# Minibinder design against IcmJ (DotN)

The target is the IcmJ (DotN) protein from Acetobacteraceae.

Target sequence: MHDLVAHFRAPKGSLTTQLLPADAQTACACCGLAGATLTVSATPLCLVCAPAYAADEEQIDQHAALIWLPQFDQGSLSRLLRAAWTALLVCPVGQPTHTHALTVLDDLSARRETALEKIGTYFPARLRRAVSTLAPHHILKRQSAASGLRILPVAAWREQHSDALSTLLSNRSRTP

Starting binder: MSEEEKKYLSEDEFEFLFQLALRESGNAKKVIEAFGILMKKGEFKGKSLKEKAEIILEILKKI

Predicted structure:
């Protein structure tokens, strides 16, 4: 998902926590990996990708931030996040791999500053409100300026869903 | 990387390459840059994990 302006202008349902069957290997429509556990507007999503699709949720700014990361599409960012969060889960605190994963997450989070410089905010709801009132002749210019923006789940999202995320990430460690 | 090429890099392979890049670089900015190049330009079909590891290590060496 590279066009956040188009995404934010489209009507969205509320983020719903609809459990899929526990033994299902439902693919996430965003990152393509197994472990979709919920839907947003009937779109199956994993918990890592869900904030990117919850554009109309009033409290999205408490769960996610805008970052500038044109090198990754949204799904590829989620794959990187899964790998970093898995390192935090399976590597003991104090080991180099755990520490390095933290520095990767910190570097990703610091890219909010570039989003702020380029678009005037790193709050997804603020961008959504700004683009939902744009006249049609301004839409293409805003789409170009926003083309490198990605939705980054913040620590509060990970903490709020810590048990479910630990289950998700542990299930991949059980594959042969 | 095209959507088709993404399916030839499994989640287990991605995790292995990520851990390898962290150990070899120890630098978050380099790891993120290297994976950006990998995900944008990587060709994975028909390649072993060893060959994929050589790709990420070569990227790390150049940046």
């Amino acid at each position: 998902m590279h066009d956040l302006v188009a995404h934010f202008r489209a009507p969205k349902g509320s983020l719903t926590t609809q459990l899929l069957p526990a033994d299902a290997q439902t693919a996430c429509a965003c990152c393509g990996l197994a472990g979709a556990t919920l839907t947003v507007s009937a779109t199956p999503l994993c918990l890592v990708c869900a904030p990117a699709y919850a554009a109309d949720e009033e409290q999205i700014d408490q769960h996610a931030a805008l970052i500038w990361l044109p090198q990754f599409d949204q799904g590829s960012l989620s794959r990187l996040l899964r790998a970093a969060w898995t390192a935090l889960l399976v590597c003991p605190v104090g080991q180099p791999t755990h520490t390095h994963a933290l520095t990767v997450l910190d570097d990703l989070s610091a890219r909010r500053e570039t989003a702020l410089e380029k678009i005037g905010t790193y709050f997804p709801a603020r961008l959504r409100r700004a683009v939902s009132t744009l006249a049609p002749h301004h839409i293409l210019k805003r789409q170009s300026a926003a083309s490198g923006l990605r939705i980054l789940p913040v620590a509060a999202w990970r903490e709020q869903h810590s048990d479910a995320l630990s289950t998700l990430l542990s299930n991949r460690s059980r594959t042969p | 990387m095209s959507e088709e090429e993404k399916k030839y890099l499994s989640e287990d392979e991605f995790e292995f390459l990520f851990q390898l890049a962290l150990r070899e670089s120890g630098n978050a900015k380099k790891v993120i840059e290297a994976f950006g190049i990998l995900m944008k330009k990587g060709e994975f079909k028909g390649k072993s994990l060893k060959e994929k590891a050589e790709i990420i290590l070569e990227i790390l060496k150049k940046i």

All structures and binding outcomes here are computed predictions, not measurements.

## 1. K6Q and I32A

The binder bearing K6Q and I32A is predicted to engage the target far less tightly than the starting design. K6, in the binder's first helix, forms a salt bridge with target D73, while I32, in the third, rests on target V104, D107 and L108. The swaps remove a charge and much nonpolar surface, and no reliable complex emerges.

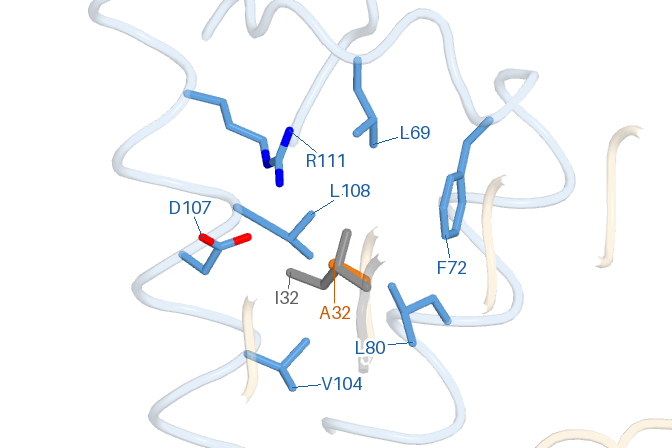
I32A near target V104, D107 and L108, with the old side chain gray, the new one orange and target residues blue. The close-ups each come from a single predicted structure, whose polar contacts are dashed; only those that persist from model to model count as bonds in the text.

## 2. E15H and L22E

For E15H with L22E, the predicted consequence is a large loss of binding. In the second helix, E15 originally pairs with target R172, and L22 lies against target H100. The binder now shifts: H15 meets target Q71 and F72, E22 pairs with target R79, and binder K6 loses its salt bridge. The new contacts apparently fail to replace the old.

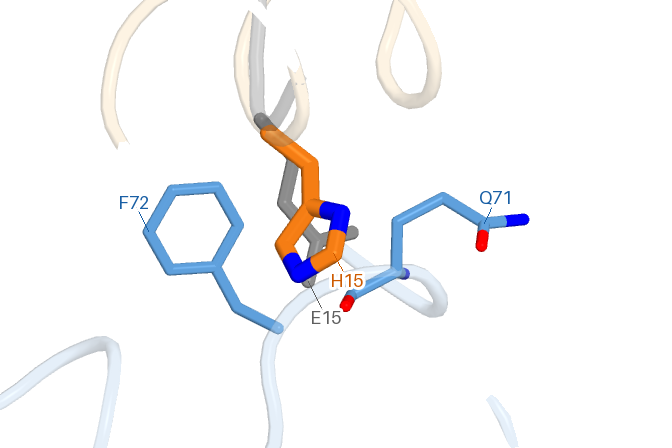
E15H beside target Q71 and F72, with the old binder overlaid on the new pose.

## 3. Q19S and A28F

The Q19S and A28F swaps severely compromise predicted affinity, leaving no dependable binding mode. Q19 normally touches target T97, which the shorter serine may not reach. A28 sits against target T103 and V104, where a phenyl ring may be too bulky.

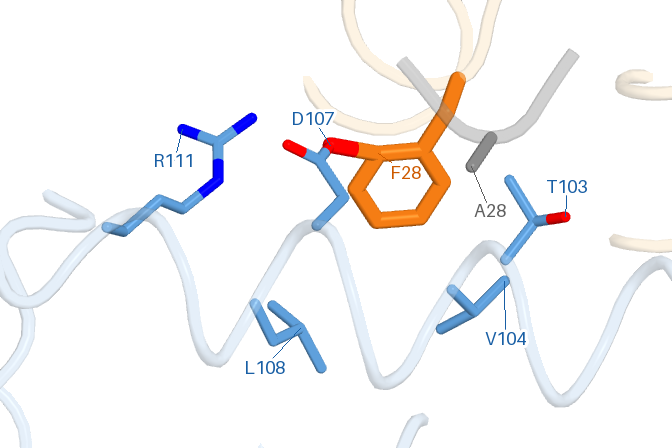
A28F near target T103, V104 and D107.

## 4. E11F and I32T

With E11F and I32T, the binder falls far short of the starting design in predicted binding, and its placement becomes uncertain. E11 forms salt bridges with target R82 and R172, which phenylalanine cannot keep. Threonine brings a smaller, polar side chain to target V104 and L108. Either change could be responsible.

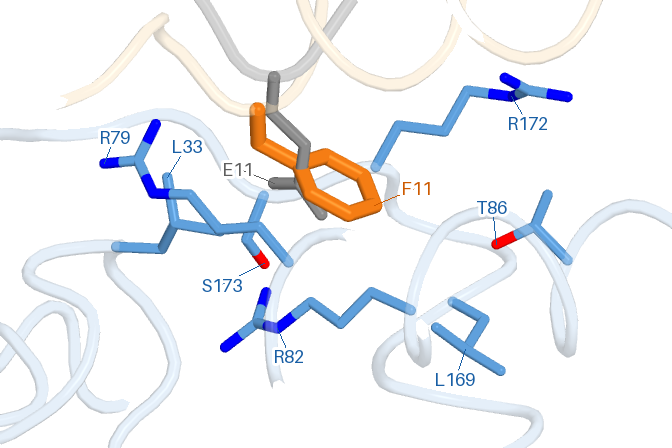
E11F near target L33, R82 and R172.

## 5. L9Q and L22F

A binder carrying L9Q and L22F is expected to hold the target much more weakly, with no clear docking position. L9, in a loop, hydrogen-bonds to target R79 through its backbone. Glutamine could do the same, so that contact does not explain the result. Phenylalanine may fit less readily than leucine against target H100.

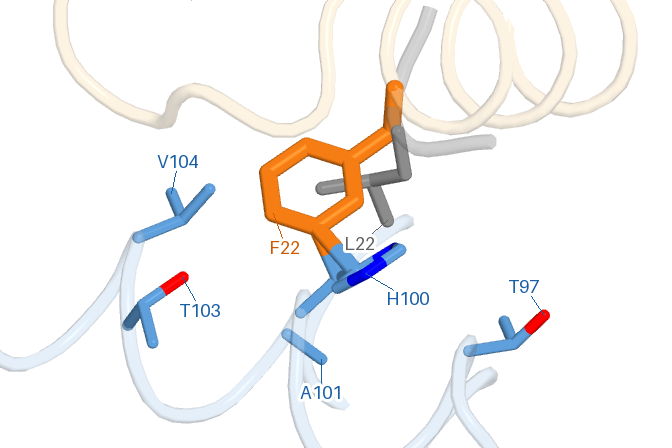
L22F near target H100, T103 and V104.

## 6. D12Q and M39Y

D12Q with M39Y brings a large predicted loss. D12 only grazes target R172 and T175, whereas Q12 hydrogen-bonds to the backbone of target S173. Y39, like the methionine, rests on target S76.

Elsewhere, binder K7 and Y8 take over target D73 from K6, K6 loses its bond to target R79, and binder F18 leaves target A83. This rearrangement may cost more than the new bonds return.

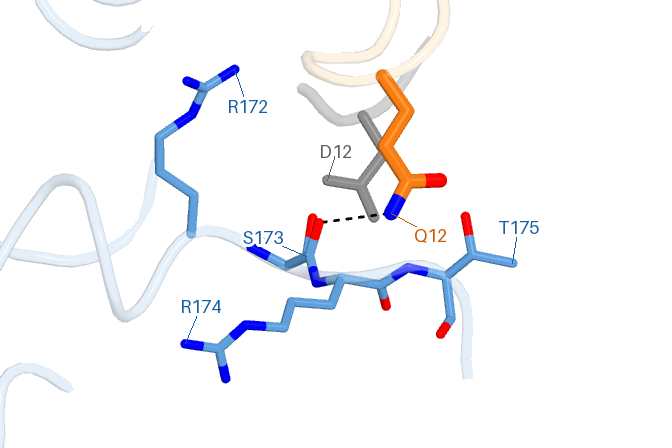
D12Q near target R172, S173 and T175.

## 7. A28V and I32A

The A28V and I32A swaps sharply reduce predicted affinity, and no convincing complex forms. Both positions face the target helix carrying V104. Extra bulk at 28 evidently does not make up for trimming 32, and may add a problem of its own.

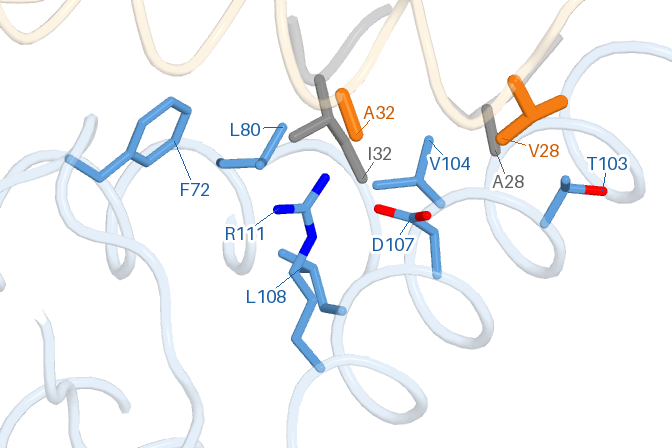
A28V and I32A near target T103, V104, D107 and L108.

## 8. E15L and I32N

Tested with E15L and I32N, the binder greatly underperforms the starting design in the prediction and finds no settled position. Leucine gives up the salt bridge to target R172. Asparagine places a polar amide by target V104 and L108, where it would probably shed water without gaining hydrogen-bond partners.

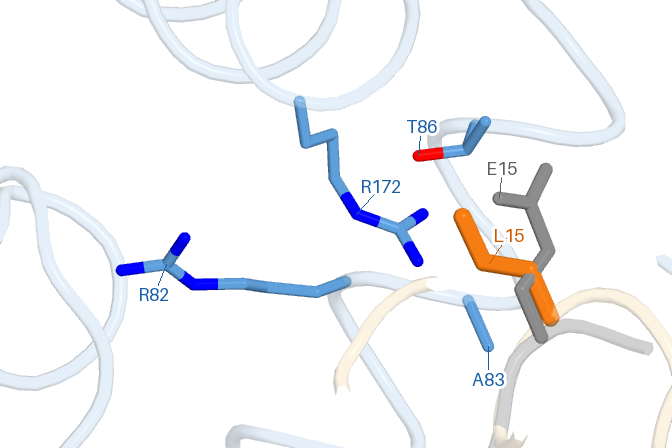
E15L near target A83, T86 and R172, with the variant overlaid on the earlier pose.

## 9. D12E and L22M

The binder bearing D12E and L22M is predicted to engage the target more tightly than the starting design. The longer E12 reaches target R174. M22 lacks leucine's backbone hydrogen bond to target H100 but lies across both H100 and V104, plausibly because its flexible, unbranched chain adapts to that surface.

Binder E15 also gains contact with target A83 and binder E33 hydrogen-bonds to target Q71, while binder F18 leaves target A84. Neither swap can be credited alone, and both carry forward into the best design so far.

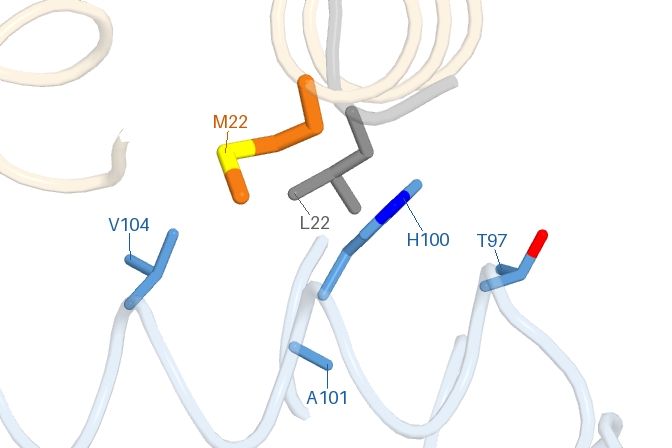
L22M near target H100 and V104.

## 10. E15L and F18M

E15L with F18M makes little difference to predicted binding, and neither is kept. L15 still touches target A83 but loses the salt bridges to target R172 and R174. M18 retains phenylalanine's contacts with target L80 and V104 and adds A83, A84 and A101.

The salt bridges may be dispensable, or methionine may offset their loss. Tolerance of E15L here points to I32N as the likelier cause in step 8.

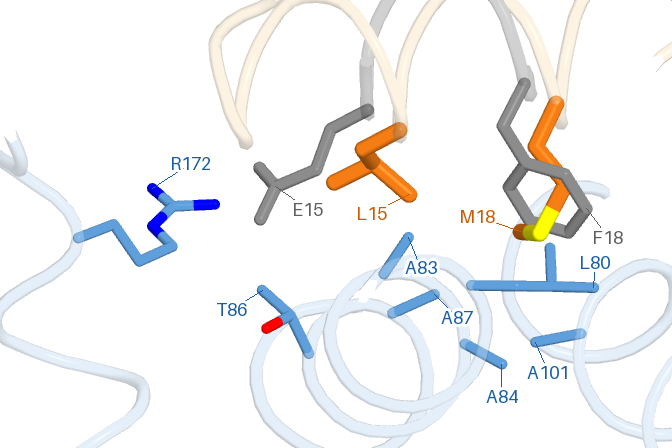
F18M and E15L near target L80, A83, A84, A101 and R172.

## 11. E12D and M22F

The E12D and M22F swaps cut predicted affinity steeply relative to the best design so far. D12 trades contact with target R174 for a salt bridge to R172, and F22 adds target T103 to H100 and V104. However, binder E15 loses target A83 and R174, and binder E33 loses target Q71. The rigid ring may seat the binder differently, although the shorter acid could also contribute.

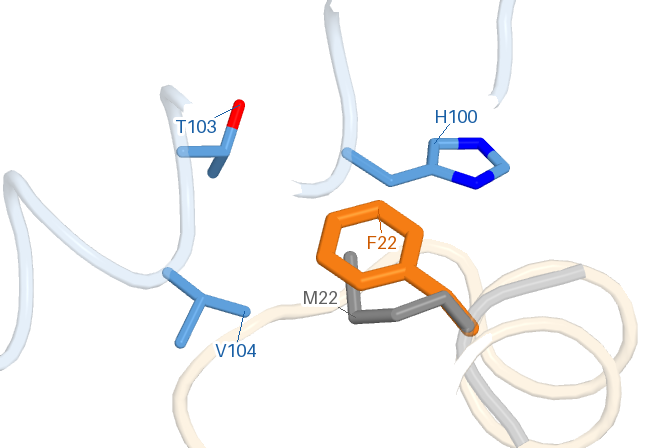
M22F near target H100, T103 and V104.

## 12. L9R and E33L

With L9R and E33L, modelled binding is far weaker than for the best design so far. R9 loses the backbone bond to target R79 and merely brushes target T175, perhaps because R79 repels another positive charge. L33 cannot reproduce glutamate's hydrogen bond to target Q71 and makes no lasting contact. Binder K6 also loses its bond to R79.

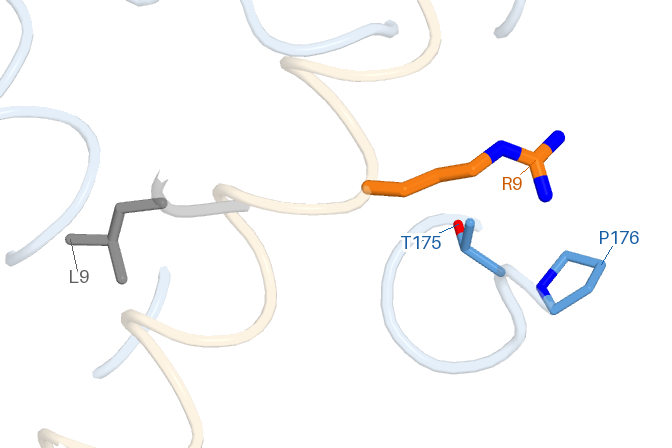
L9R near target T175 and P176, with the old binder overlaid on the new pose.

## 13. F18N and K29E

A binder carrying F18N and K29E is expected to bind far less tightly, and no trustworthy pose is found. Asparagine is a poor chemical match for target L80 and V104, which F18 covers. K29E turns a salt bridge with target D107 into a likely repulsion. Either could account for the loss.

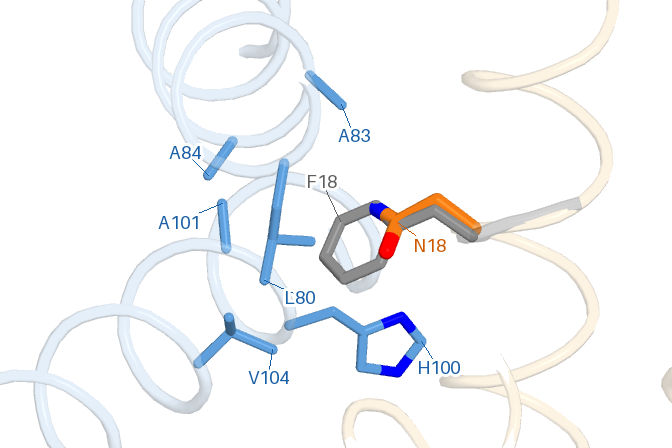
F18N near target L80, A83 and V104, with the variant overlaid on the earlier pose.

## 14. E15A and A28P

For E15A with A28P, the predicted consequence is a gain in binding. A15 gives up the salt bridges to target R172 and R174 and only skims A83. P28 meets the same target residues as alanine: T103, V104 and D107. Binder F18 gains target H100, while binder I32 leaves D107.

Proline's compact ring may fit snugly or stiffen this part of the binder, but the contacts do not clearly explain the gain or separate the swaps. Both carry forward into the best design so far.

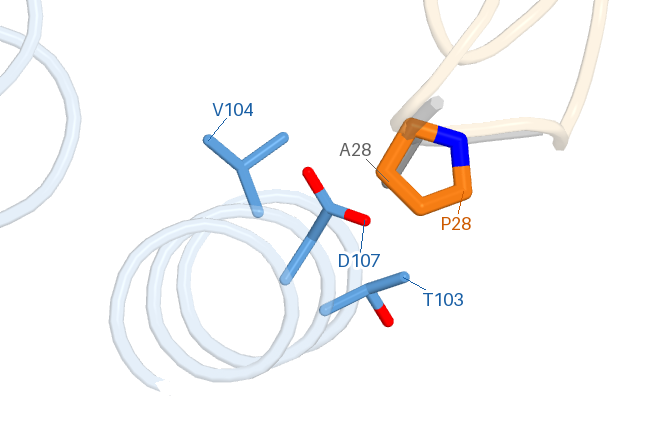
A28P beside target T103, V104 and D107.

## 15. E12P and F14Y

The E12P and F14Y swaps badly compromise predicted affinity, and the binder shifts. P12 loses glutamate's faint contact with target R172 and may disturb the second helix. Y14 keeps target R79 but loses L80, perhaps because its hydroxyl is unsuited to that nonpolar spot. Binder Y8 replaces K6 against R79.

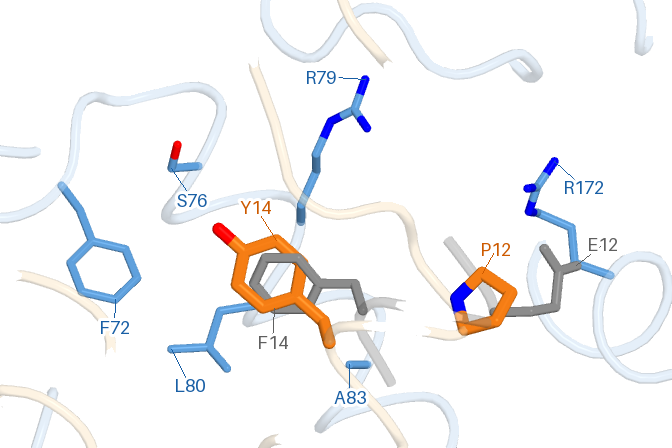
F14Y and E12P near target R79, L80 and R172.

## 16. E3R and I32G

Tested with E3R and I32G, the binder greatly underperforms the best design so far in predicted binding and has no well-defined placement. E3 hardly contacts the target, just grazing C30. I32 by now rests on target F72, L108 and R111. Glycine removes that side chain and tends to destabilize helices, making it the likelier cause.

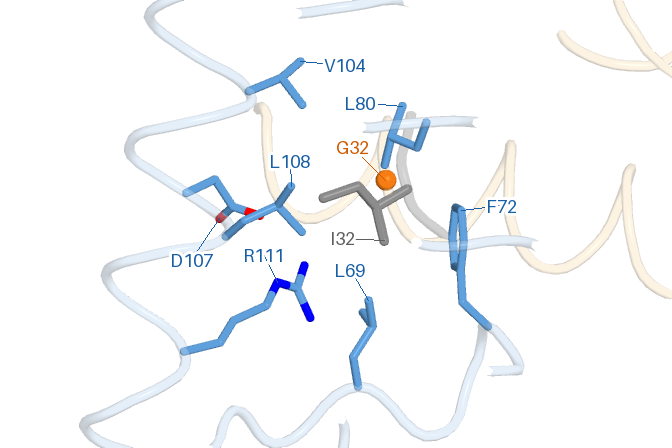
I32G near target F72, L108 and R111.

## What the target wants

The best design overall comes from step 14 and carries D12E, E15A, L22M and A28P. It is predicted to bind better than the start, with a confidently modelled interface.

Final binder: MSEEEKKYLSEEEFAFLFQLAMRESGNPKKVIEAFGILMKKGEFKGKSLKEKAEIILEILKKI

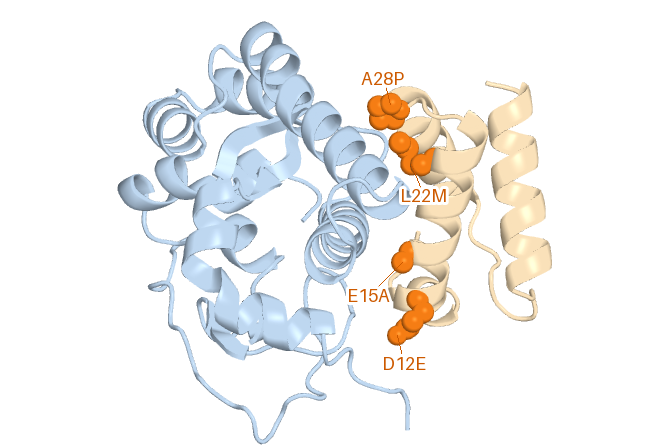
The final complex, with the target pale blue, the binder pale orange and side chains that differ from the start as orange spheres.

The predictions favor a nonpolar center on the binder: F14 on target R79 and L80, F18 on target L80 and V104, and I32 and F35 on target F72. Every variant with a smaller or more polar residue at 32 loses its pose, although each also carries another swap. Position 18 appears to accept methionine. Along the target helix from H100 to D107, the favored designs have flexible methionine at binder position 22 and compact proline at 28.

Around this center, the predictions favor keeping binder E11 paired with target R82, binder K29 paired with target D107, binder Q19 hydrogen-bonded to target T97 and H100, and the binder's L9 backbone bonded to target R79. Position 15 does not seem to need a charge.

Changes to avoid, all inferred from paired swaps, include shrinking I32, adding polarity at 14 or 18, placing phenylalanine at 22 or 28, and removing or reversing the charges at 11 and 29.